Tuning a minibinder against a Bacteroidota SCP domain

The starting design is a 70-residue minibinder that lays its first strand along a target strand and rests its second and third helices on the neighbouring surface. Its target is an SCP domain-containing protein from Bacteroidota. Every structure and outcome here is a computational prediction, not an assay result.

Target sequence: MNRFLQACLCIFLFITSCEKNSEVQSENLQPTPASVGLNSELVLKLVNEKRSAGCNCGTTAMPPVAALKWNNLLAAAALAHSKDMDANNYFSHTSPDGRNAGDRITAAGYKWMAYGENIAAGQPTEQAVFDAWINSEGHCKNIMSAGFNELGAAKAGKYWTQEFGRQ

Starting binder: QSKSNHIAFIRDSNGNAYPLDADGDPLETLRKLYESSTNPEDRKFYKELIEFYEKAKKLGKDPDYYKYLQ

This is the structural model for those sequences.
């Protein structure tokens, strides 16, 4: 009688593999670049290098500040906004439905105590959009703000969105 | 169109939102929030932000501070 103990072992190994996949850590799953239309690791790195060093935002000196952590709810809000701007051919912090960035972040499930939003259109790379933002006083102040400890970002079409937050 | 825009907001314990991005001094808003809040965690957060922006204002009076860092 040939035993399919191998089939039982295959089922057991399959169950074990499923359990290993259930060890995905904690509140924020890190998205892949394909899921947000940009290199999220590069975006976070550029921001955190500047935050670590401090910089002038226009005429305002901004001290060094703690690194941001990536947040997938902020990234989802950023992606939704960039997609909406691309699909409906507009460029604004206010969506055509009247919602602002706070409303969009809340709709993504992020219970913010503080938020900031940077948008841009037409830059071809993460470095190019970062350079544009850091050289703009208001956008630079969002990047350097001690009020935020989390970041999510996305690109759709030509539209870039950063969502900064603190829960 | 290569336009760039920004906004920033902070919330009190009642859920009211206050802008920080008006090219103004965020310290006025933060001090009002600190003075009116009774929540200890919120007060700690506002105080930390007040100290940060006070530090930034002090650094801004030294135009050479970041010349070596840029």
């Amino acid at each position: 009688m040939n035993r399919f103990l191998q089939a039982c072992l295959c089922i057991f190994l399959f169950i074990t593999s499923c359990e290993k996949n259930s060890e995905v850590q904690s509140e924020n799953l890190q998205p892949t670049p394909a899921s947000v239309g940009l290199n999220s690791e590069l975006v976070l790195k550029l921001v955190n290098e500047k935050r670590s060093a401090g910089c002038n935002c226009g005429t305002t000196a901004m001290p060094p500040v703690a690194a941001l952590k990536w947040n997938n709810l902020l990234a989802a809000a950023a992606l939704a906004h960039s997609k909406d701007m691309d699909a409906n051919n507009y460029f604004s912090h206010t969506s055509p439905d009247g919602r602002n960035a706070g409303d969009r972040i809340t709709a993504a499930g992020y219970k913010w105590m503080a938020y900031g939003e940077n948008i841009a259109a037409g830059q071809p790379t993460e470095q190019a959009v970062f350079d544009a933002w850091i050289n703009s006083e208001g956008h630079c102040k969002n990047i350097m703000s001690a009020g935020f400890n989390e970041l999510g970002a996305a690109k759709a079409g030509k539209y870039w969105t950063q969502e900064f937050g603190r829960q | 169109q290569s336009k760039s825009n920004h906004i920033a907001f902070i919330r009190d314990s009642n859920g009211n939102a206050y802008p920080l991005d008006a090219d103004g001094d965020p310290l006025e808003t933060l001090r009002k929030l600190y003075e009116s809040s009774t929540n200890p965690e919120d007060r700690k957060f506002y105080k930390e932000l007040i100290e940060f922006y006070e530090k930034a204002k002090k650094l801004g009076k030294d135009p050479d501070y970041y010349k070596y860092l840029q």

The binder's strand pairs with the backbone of target Met113, Tyr115 and Glu117, while its second helix covers a largely nonpolar patch running from target Met113 past Ala146 to Pro63. Below, mutations and numbered positions belong to the binder, and three-letter residues belong to the target unless marked otherwise. Each mutant is made from, and compared with, the parent sequence, meaning the best design so far.

Q: Binder Tyr66, in the third helix, lies against Gly54 through Asn56, Ala61 and Met62, hydrogen bonding to Met62's backbone. True or false: Y66W costs some binding.

A: False; predicted binding is retained, and the parent stays. Tryptophan touches Asn56 and Thr59, suggesting that tyrosine's particular contacts are dispensable.

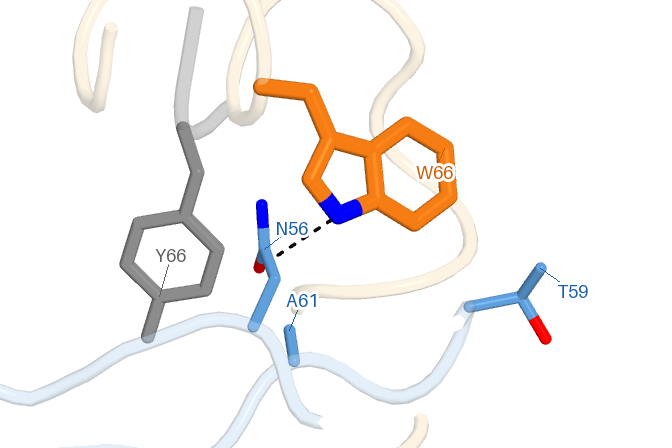
Y66W near target Asn56, Thr59 and Ala61, with the overlaid old side chain gray, the new one orange and target residues blue. These views use one predicted model apiece and draw its polar contacts as dashes; some don't hold up in repeat predictions, and the text doesn't count them.

Q: S4M, H6T and A8T change positions with little target contact, while Y66I replaces that same tyrosine. Does binding get worse or better?

A: Worse, the prediction says. Methionine reaches Trp133 and both threonines hydrogen bond to Asn142, but isoleucine only grazes Asn56 and binder Tyr53 loses its bond to Ser145. These contacts do not explain the decline.

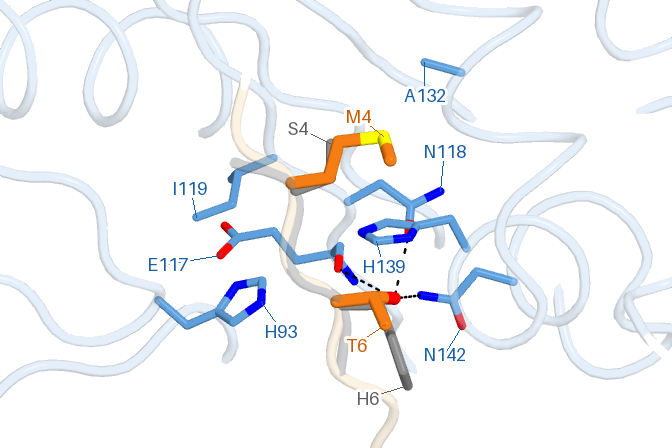
H6T and S4M among target His93, Asn118, His139 and Asn142.

Q: S2I changes a free loop position, K55F and A56F replace residues resting on Pro63, and Y66A removes the ring beside Met62. Is affinity lost or gained?

A: Much predicted affinity is lost. Isoleucine finds Gln123 and the phenylalanines meet Phe4 and Pro63, but position 66 disengages and binder Phe52 leaves Met62. The added rings may crowd the helix.

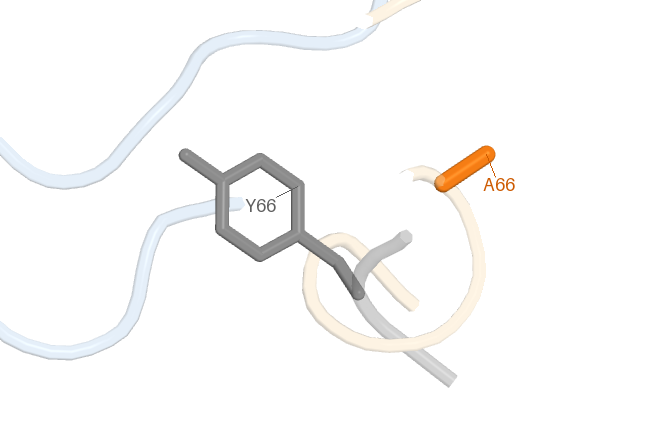
Y66A, with the old binder laid onto the new pose.

Q: S2V, K3I and H6N alter positions without steady contacts, and F9V shrinks a residue lying on Tyr115. Should I worry about binding?

A: No, predicted binding is about the same, and the parent stays. Position 2 pairs with Ala121's backbone, isoleucine reaches Trp133, asparagine bonds to Gly138, and position 9 stays paired with Tyr115. Ordering a loose tail may cost what its contacts earn.

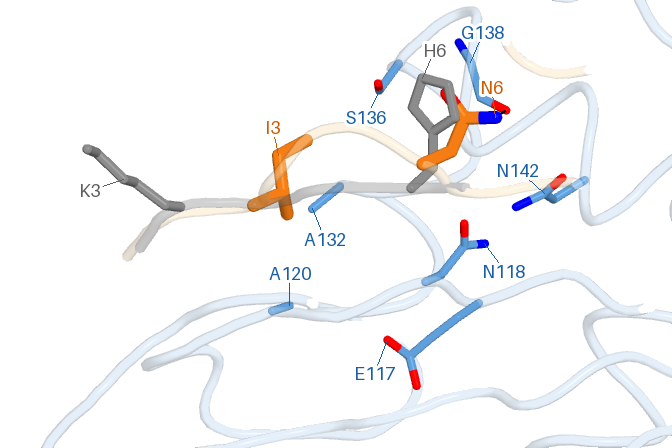
K3I and H6N near target Ala120, Ala132, Gly138 and Asn142.

Q: Binder His6 has no steady partner, while binder Phe9 touches Tyr115, binder Arg11 touches Trp112 and Met113, and binder Phe45 covers Met113, Gly147 and Arg166. What do H6S, F9Y, R11S and F45D together do to engagement?

A: Engagement is predicted to be far weaker, and no reliable pose emerges. Burying aspartate's charge against Met113 is a plausible cause, though it is not isolated.

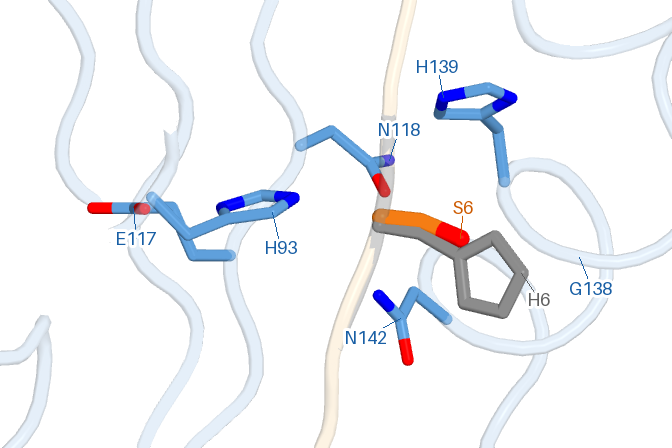
H6S near target His93, Gly138 and His139.

Q: A8G trims a residue brushing Tyr115, while F45Y, Y46V and L49F reshape the helix face over Met113, Ala146 and Gly147. True or false: this costs binding.

A: True, predicted binding drops sharply, and the binder cannot be placed with confidence. Glycine may loosen the strand, or the resized side chains may spoil a close fit.

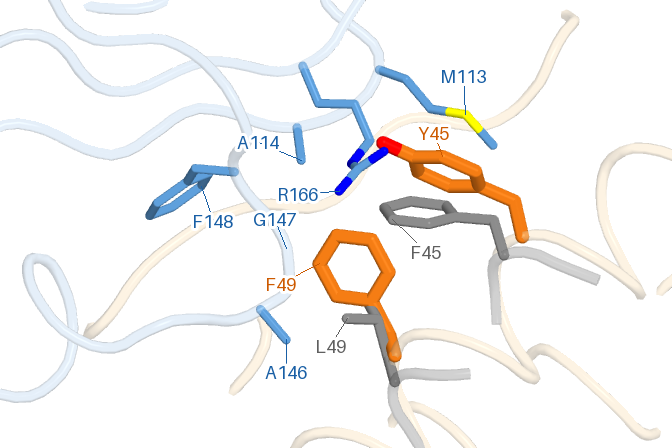
F45Y and L49F laid onto the earlier pose, near target Met113, Ala146, Gly147 and Arg166.

Q: S2L and H6S change unengaged positions, R11F replaces the arginine on Trp112, and F52Y adds a hydroxyl to the ring among Met62, Pro63, Val65 and Ala146. Can you tell me whether binding gets worse or better?

A: Far worse in the prediction, with no dependable pose. A hydroxyl may be unwelcome in that nonpolar pocket, but the other mutations could share the blame.

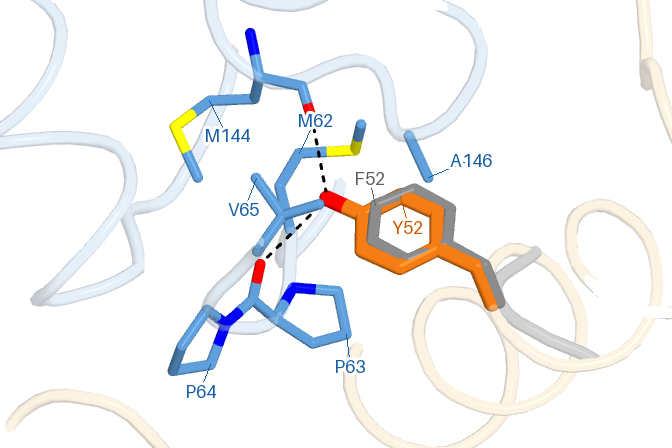
F52Y beside target Met62, Pro63, Val65 and Ala146.

Q: Binder Arg11 lies on Trp112 and Met113 and hydrogen bonds to Trp112's backbone. Does R11N alone lose or gain affinity?

A: It loses a great deal of predicted affinity. Asparagine keeps the strand pairing and both neighbours but drops the Trp112 bond. A short polar side chain probably covers these greasy residues poorly.

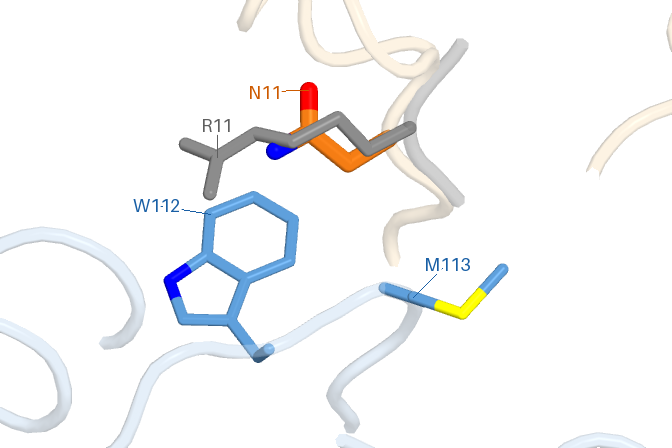
R11N against target Trp112 and Met113.

Q: F52M replaces the ring nestled among Met62, Pro63, Val65 and Ala146. I'm worried it might wreck binding. Should I be?

A: Yes, binding is predicted to worsen greatly. The pose shifts, methionine meets Arg166 instead, and binder Leu49 leaves Ala146 and Gly147. The rigid ring seems to seat the whole helix in a way that a flexible hydrophobic chain cannot.

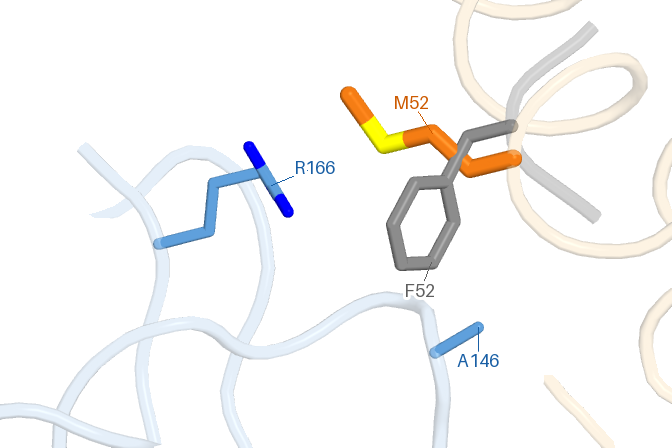
F52M near target Ala146 and Arg166, with the old binder overlaid.

Q: Y66S removes the ring spanning Asn56 and Met62. What is the consequence for engagement?

A: Predicted engagement hardly changes, so the parent stays. Serine merely brushes Asn56, again implying that the ring contributes little.

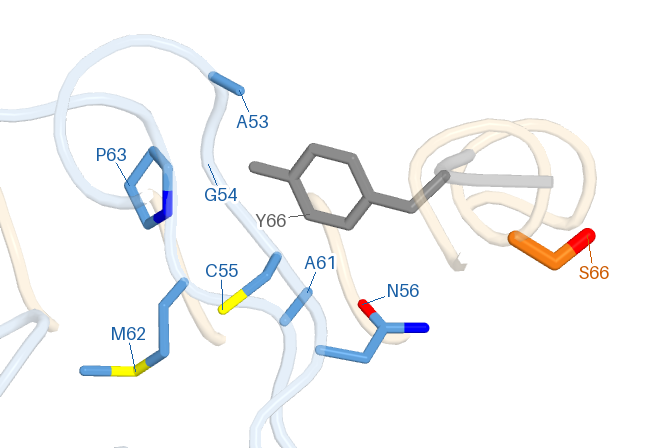
Y66S near target Asn56, Ala61 and Met62.

Q: Binder Gly60, in the second helix, scarcely reaches Ala61. True or false: G60S costs some binding.

A: False; it gains predicted binding, and G60S joins the parent sequence. Serine hydrogen bonds to Ala61's backbone, while binder Tyr66 gains bonds to Asn56 and Gly58. The small hydroxyl likely pins this end of the helix.

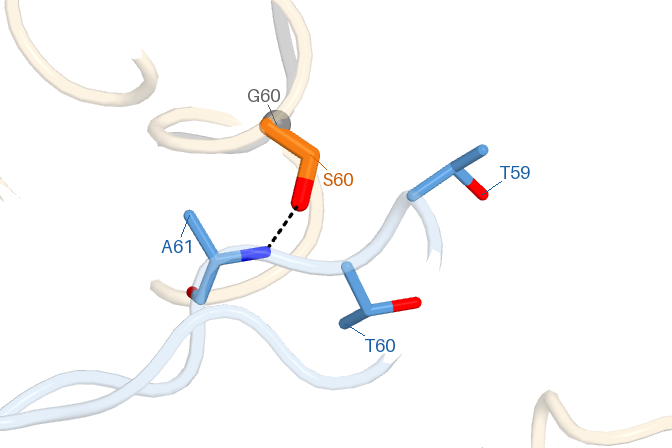
G60S beside target Thr59, Thr60 and Ala61.

Q: Position 5 now bonds through its backbone to His93 and His139, position 22 is free, position 56 grazes Pro63, and position 66 rests on Asn56 and Thr59. Is binding worse or better with N5G, A22L, A56V and Y66K?

A: Better, as modelled, and all four carry forward. Glycine adds backbone pairing with Ile119, leucine meets Lys141 and Asn142, valine covers Met62 and Pro63, and lysine bonds to Thr59's backbone. Glycine's flexibility and the fuller packing may both help.

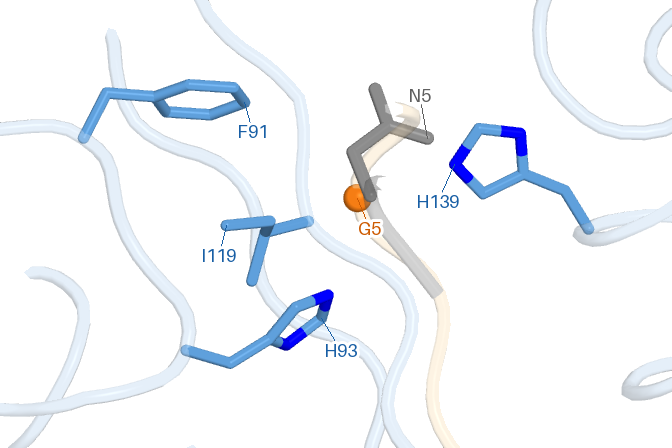
N5G near target His93, Ile119 and His139.

Q: I7G strips a side chain from His93 and Glu117, R11M replaces the arginine on Trp112, Y53S shortens Ser145's partner, and K55Y alters a Pro63 contact. Could you say whether affinity is lost or gained?

A: Predicted affinity is lost. Methionine and tyrosine preserve packing, but bonds to Trp112, Asn142 and Ser145 vanish, and glycine keeps only its Glu117 pairing. Glycine, a poor strand former, is one suspect.

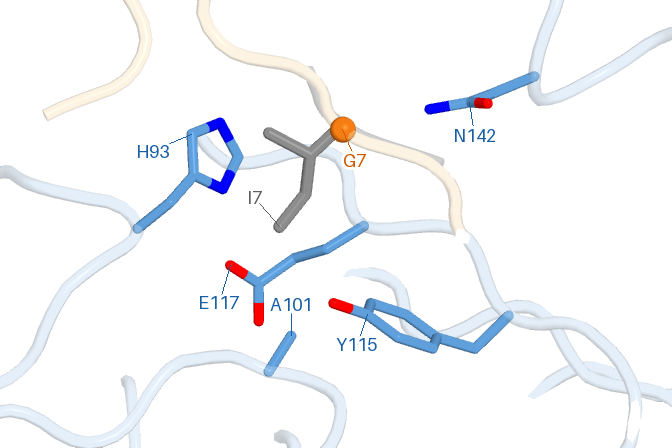
I7G near target His93, Glu117 and Asn142.

Q: R11L swaps out the arginine that covers Met113 and bonds to Trp112. Should I fear for binding?

A: No, it is predicted to leave binding alone, and the parent keeps arginine. Leucine packs against both residues without the Trp112 bond. Set beside R11N, this suggests that aliphatic packing matters more than that bond or the charge.

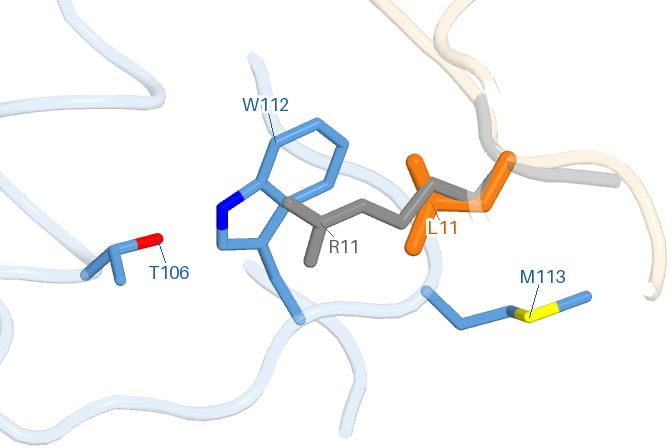
R11L beside target Thr106, Trp112 and Met113.

Q: F9Y and R11K alter residues on Tyr115 and Trp112, while V56A and S60G restore the starting residues beside Pro63 and Ala61. What happens to engagement?

A: Weaker engagement is predicted. Tyrosine and lysine keep the strand's contacts, but the valine packing and the serine bond fade, making those reversions the likelier cause.

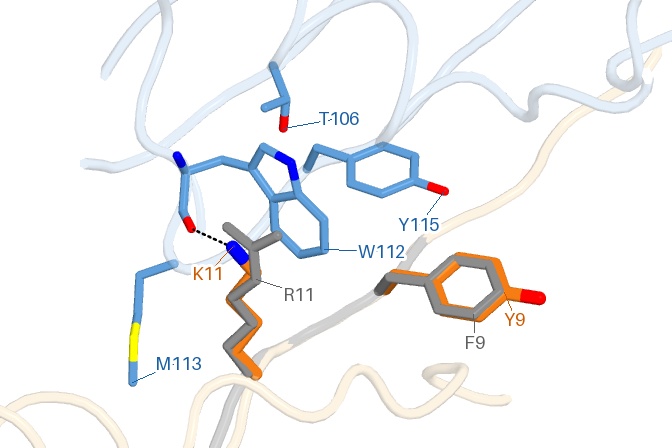
F9Y and R11K against target Trp112, Met113 and Tyr115.

Q: Position 4 skims His139, position 6 lies on Gly138 and His139, position 7 on His93 and Glu117, and position 55 on Pro63. True or false: S4K, H6Y, I7K and K55L together cost binding.

A: False; predicted binding improves, and all four enter the parent sequence. Position 4 gains a backbone bond to His93, while the others keep most of their contacts. Tyrosine may cover Gly138 better and leucine may suit the nonpolar proline, but no mutation earns sole credit.

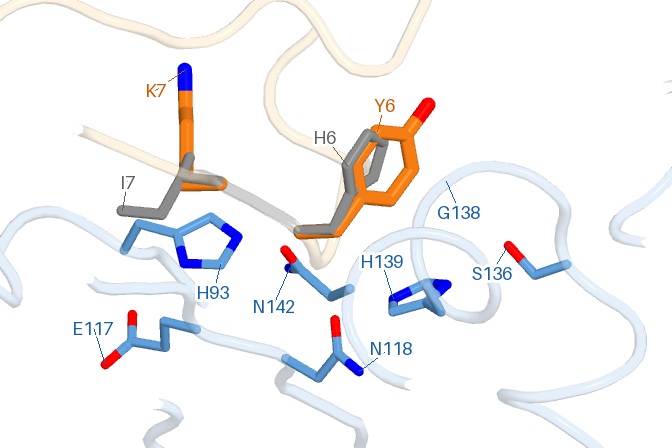
H6Y and I7K among target His93, Glu117, Gly138 and His139.

Q: K4E changes the residue bonded to His93, D42R and F45M change residues on Met113, and L55Y changes one on Pro63. Please, is binding worse or better?

A: Worse, by prediction. Arginine and tyrosine keep their partners, but glutamate loses the His93 bond and methionine misses Ala114 and Gly147, which the ring covered. Either loss could matter.

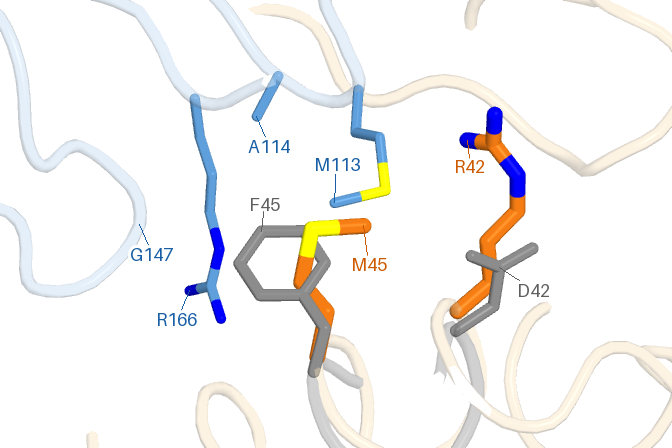
F45M and D42R near target Met113, Ala114, Gly147 and Arg166.

Q: Binder Tyr6 covers Gly138 and His139 and bonds through its backbone to His93. Does Y6N lose or gain affinity?

A: It loses predicted affinity. Asparagine touches only Gly138, and although the binder's tail finds new contacts, binder Gly5 releases His93 and Ile119. The ring probably helps hold this stretch in place.

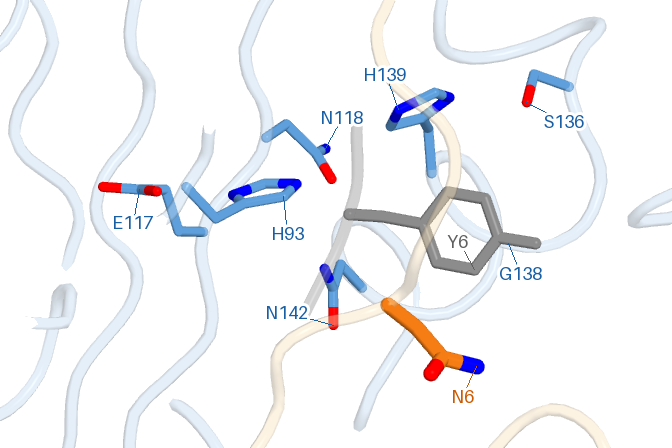
Y6N near target His93, Gly138 and His139.

Q: R11H puts an imidazole where arginine lies along Trp112 and Met113. Should I be worried?

A: Yes, binding is predicted to worsen. Histidine keeps the Trp112 bond, yet binder Asp42 and binder Tyr46 lose touch with Met113. An aliphatic chain again appears more useful than the bond.

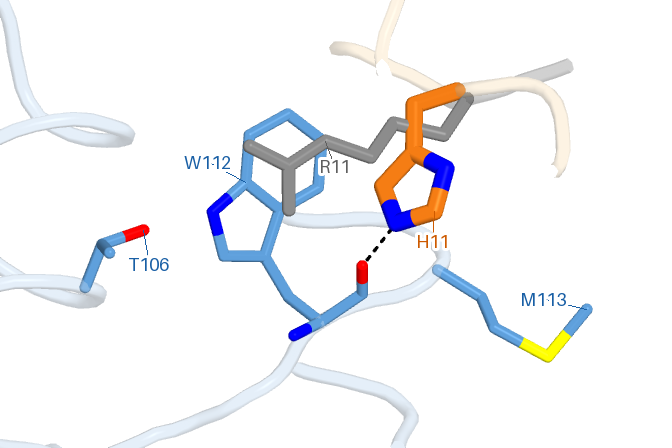
R11H beside target Thr106, Trp112 and Met113.

The best design carries S4K, N5G, H6Y, I7K, A22L, K55L, A56V, G60S and Y66K. It is predicted to bind far better than the start, with a confidently modelled interface.

Final binder: QSKKGYKAFIRDSNGNAYPLDLDGDPLETLRKLYESSTNPEDRKFYKELIEFYELVKKLSKDPDYKKYLQ

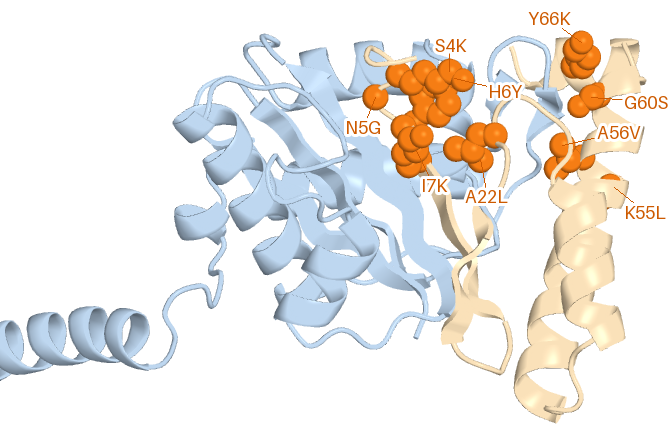
The final complex, with the target pale blue, the binder pale orange and mutated side chains as orange spheres.

The predictions favor a binder strand paired along the target from Met113 to Ile119, with an aromatic ring at position 6 over Gly138 and His139, and an aliphatic stretch at position 11, from arginine or leucine, against Trp112 and Met113. On the second helix they favor phenylalanine at position 52 and serine at position 60, bonded to Ala61's backbone. Glycine at 5, phenylalanine at 45, leucine at 49 and 55, and valine at 56 also look suitable, though the evidence comes only from combined mutations. Position 66 tolerates large and small residues.

The predictions argue against asparagine at 6, asparagine or histidine at 11, and methionine at 52. Less certainly, they disfavor glycine within the strand, a charge at 45, and bulky rings at 55 and 56 beside Pro63.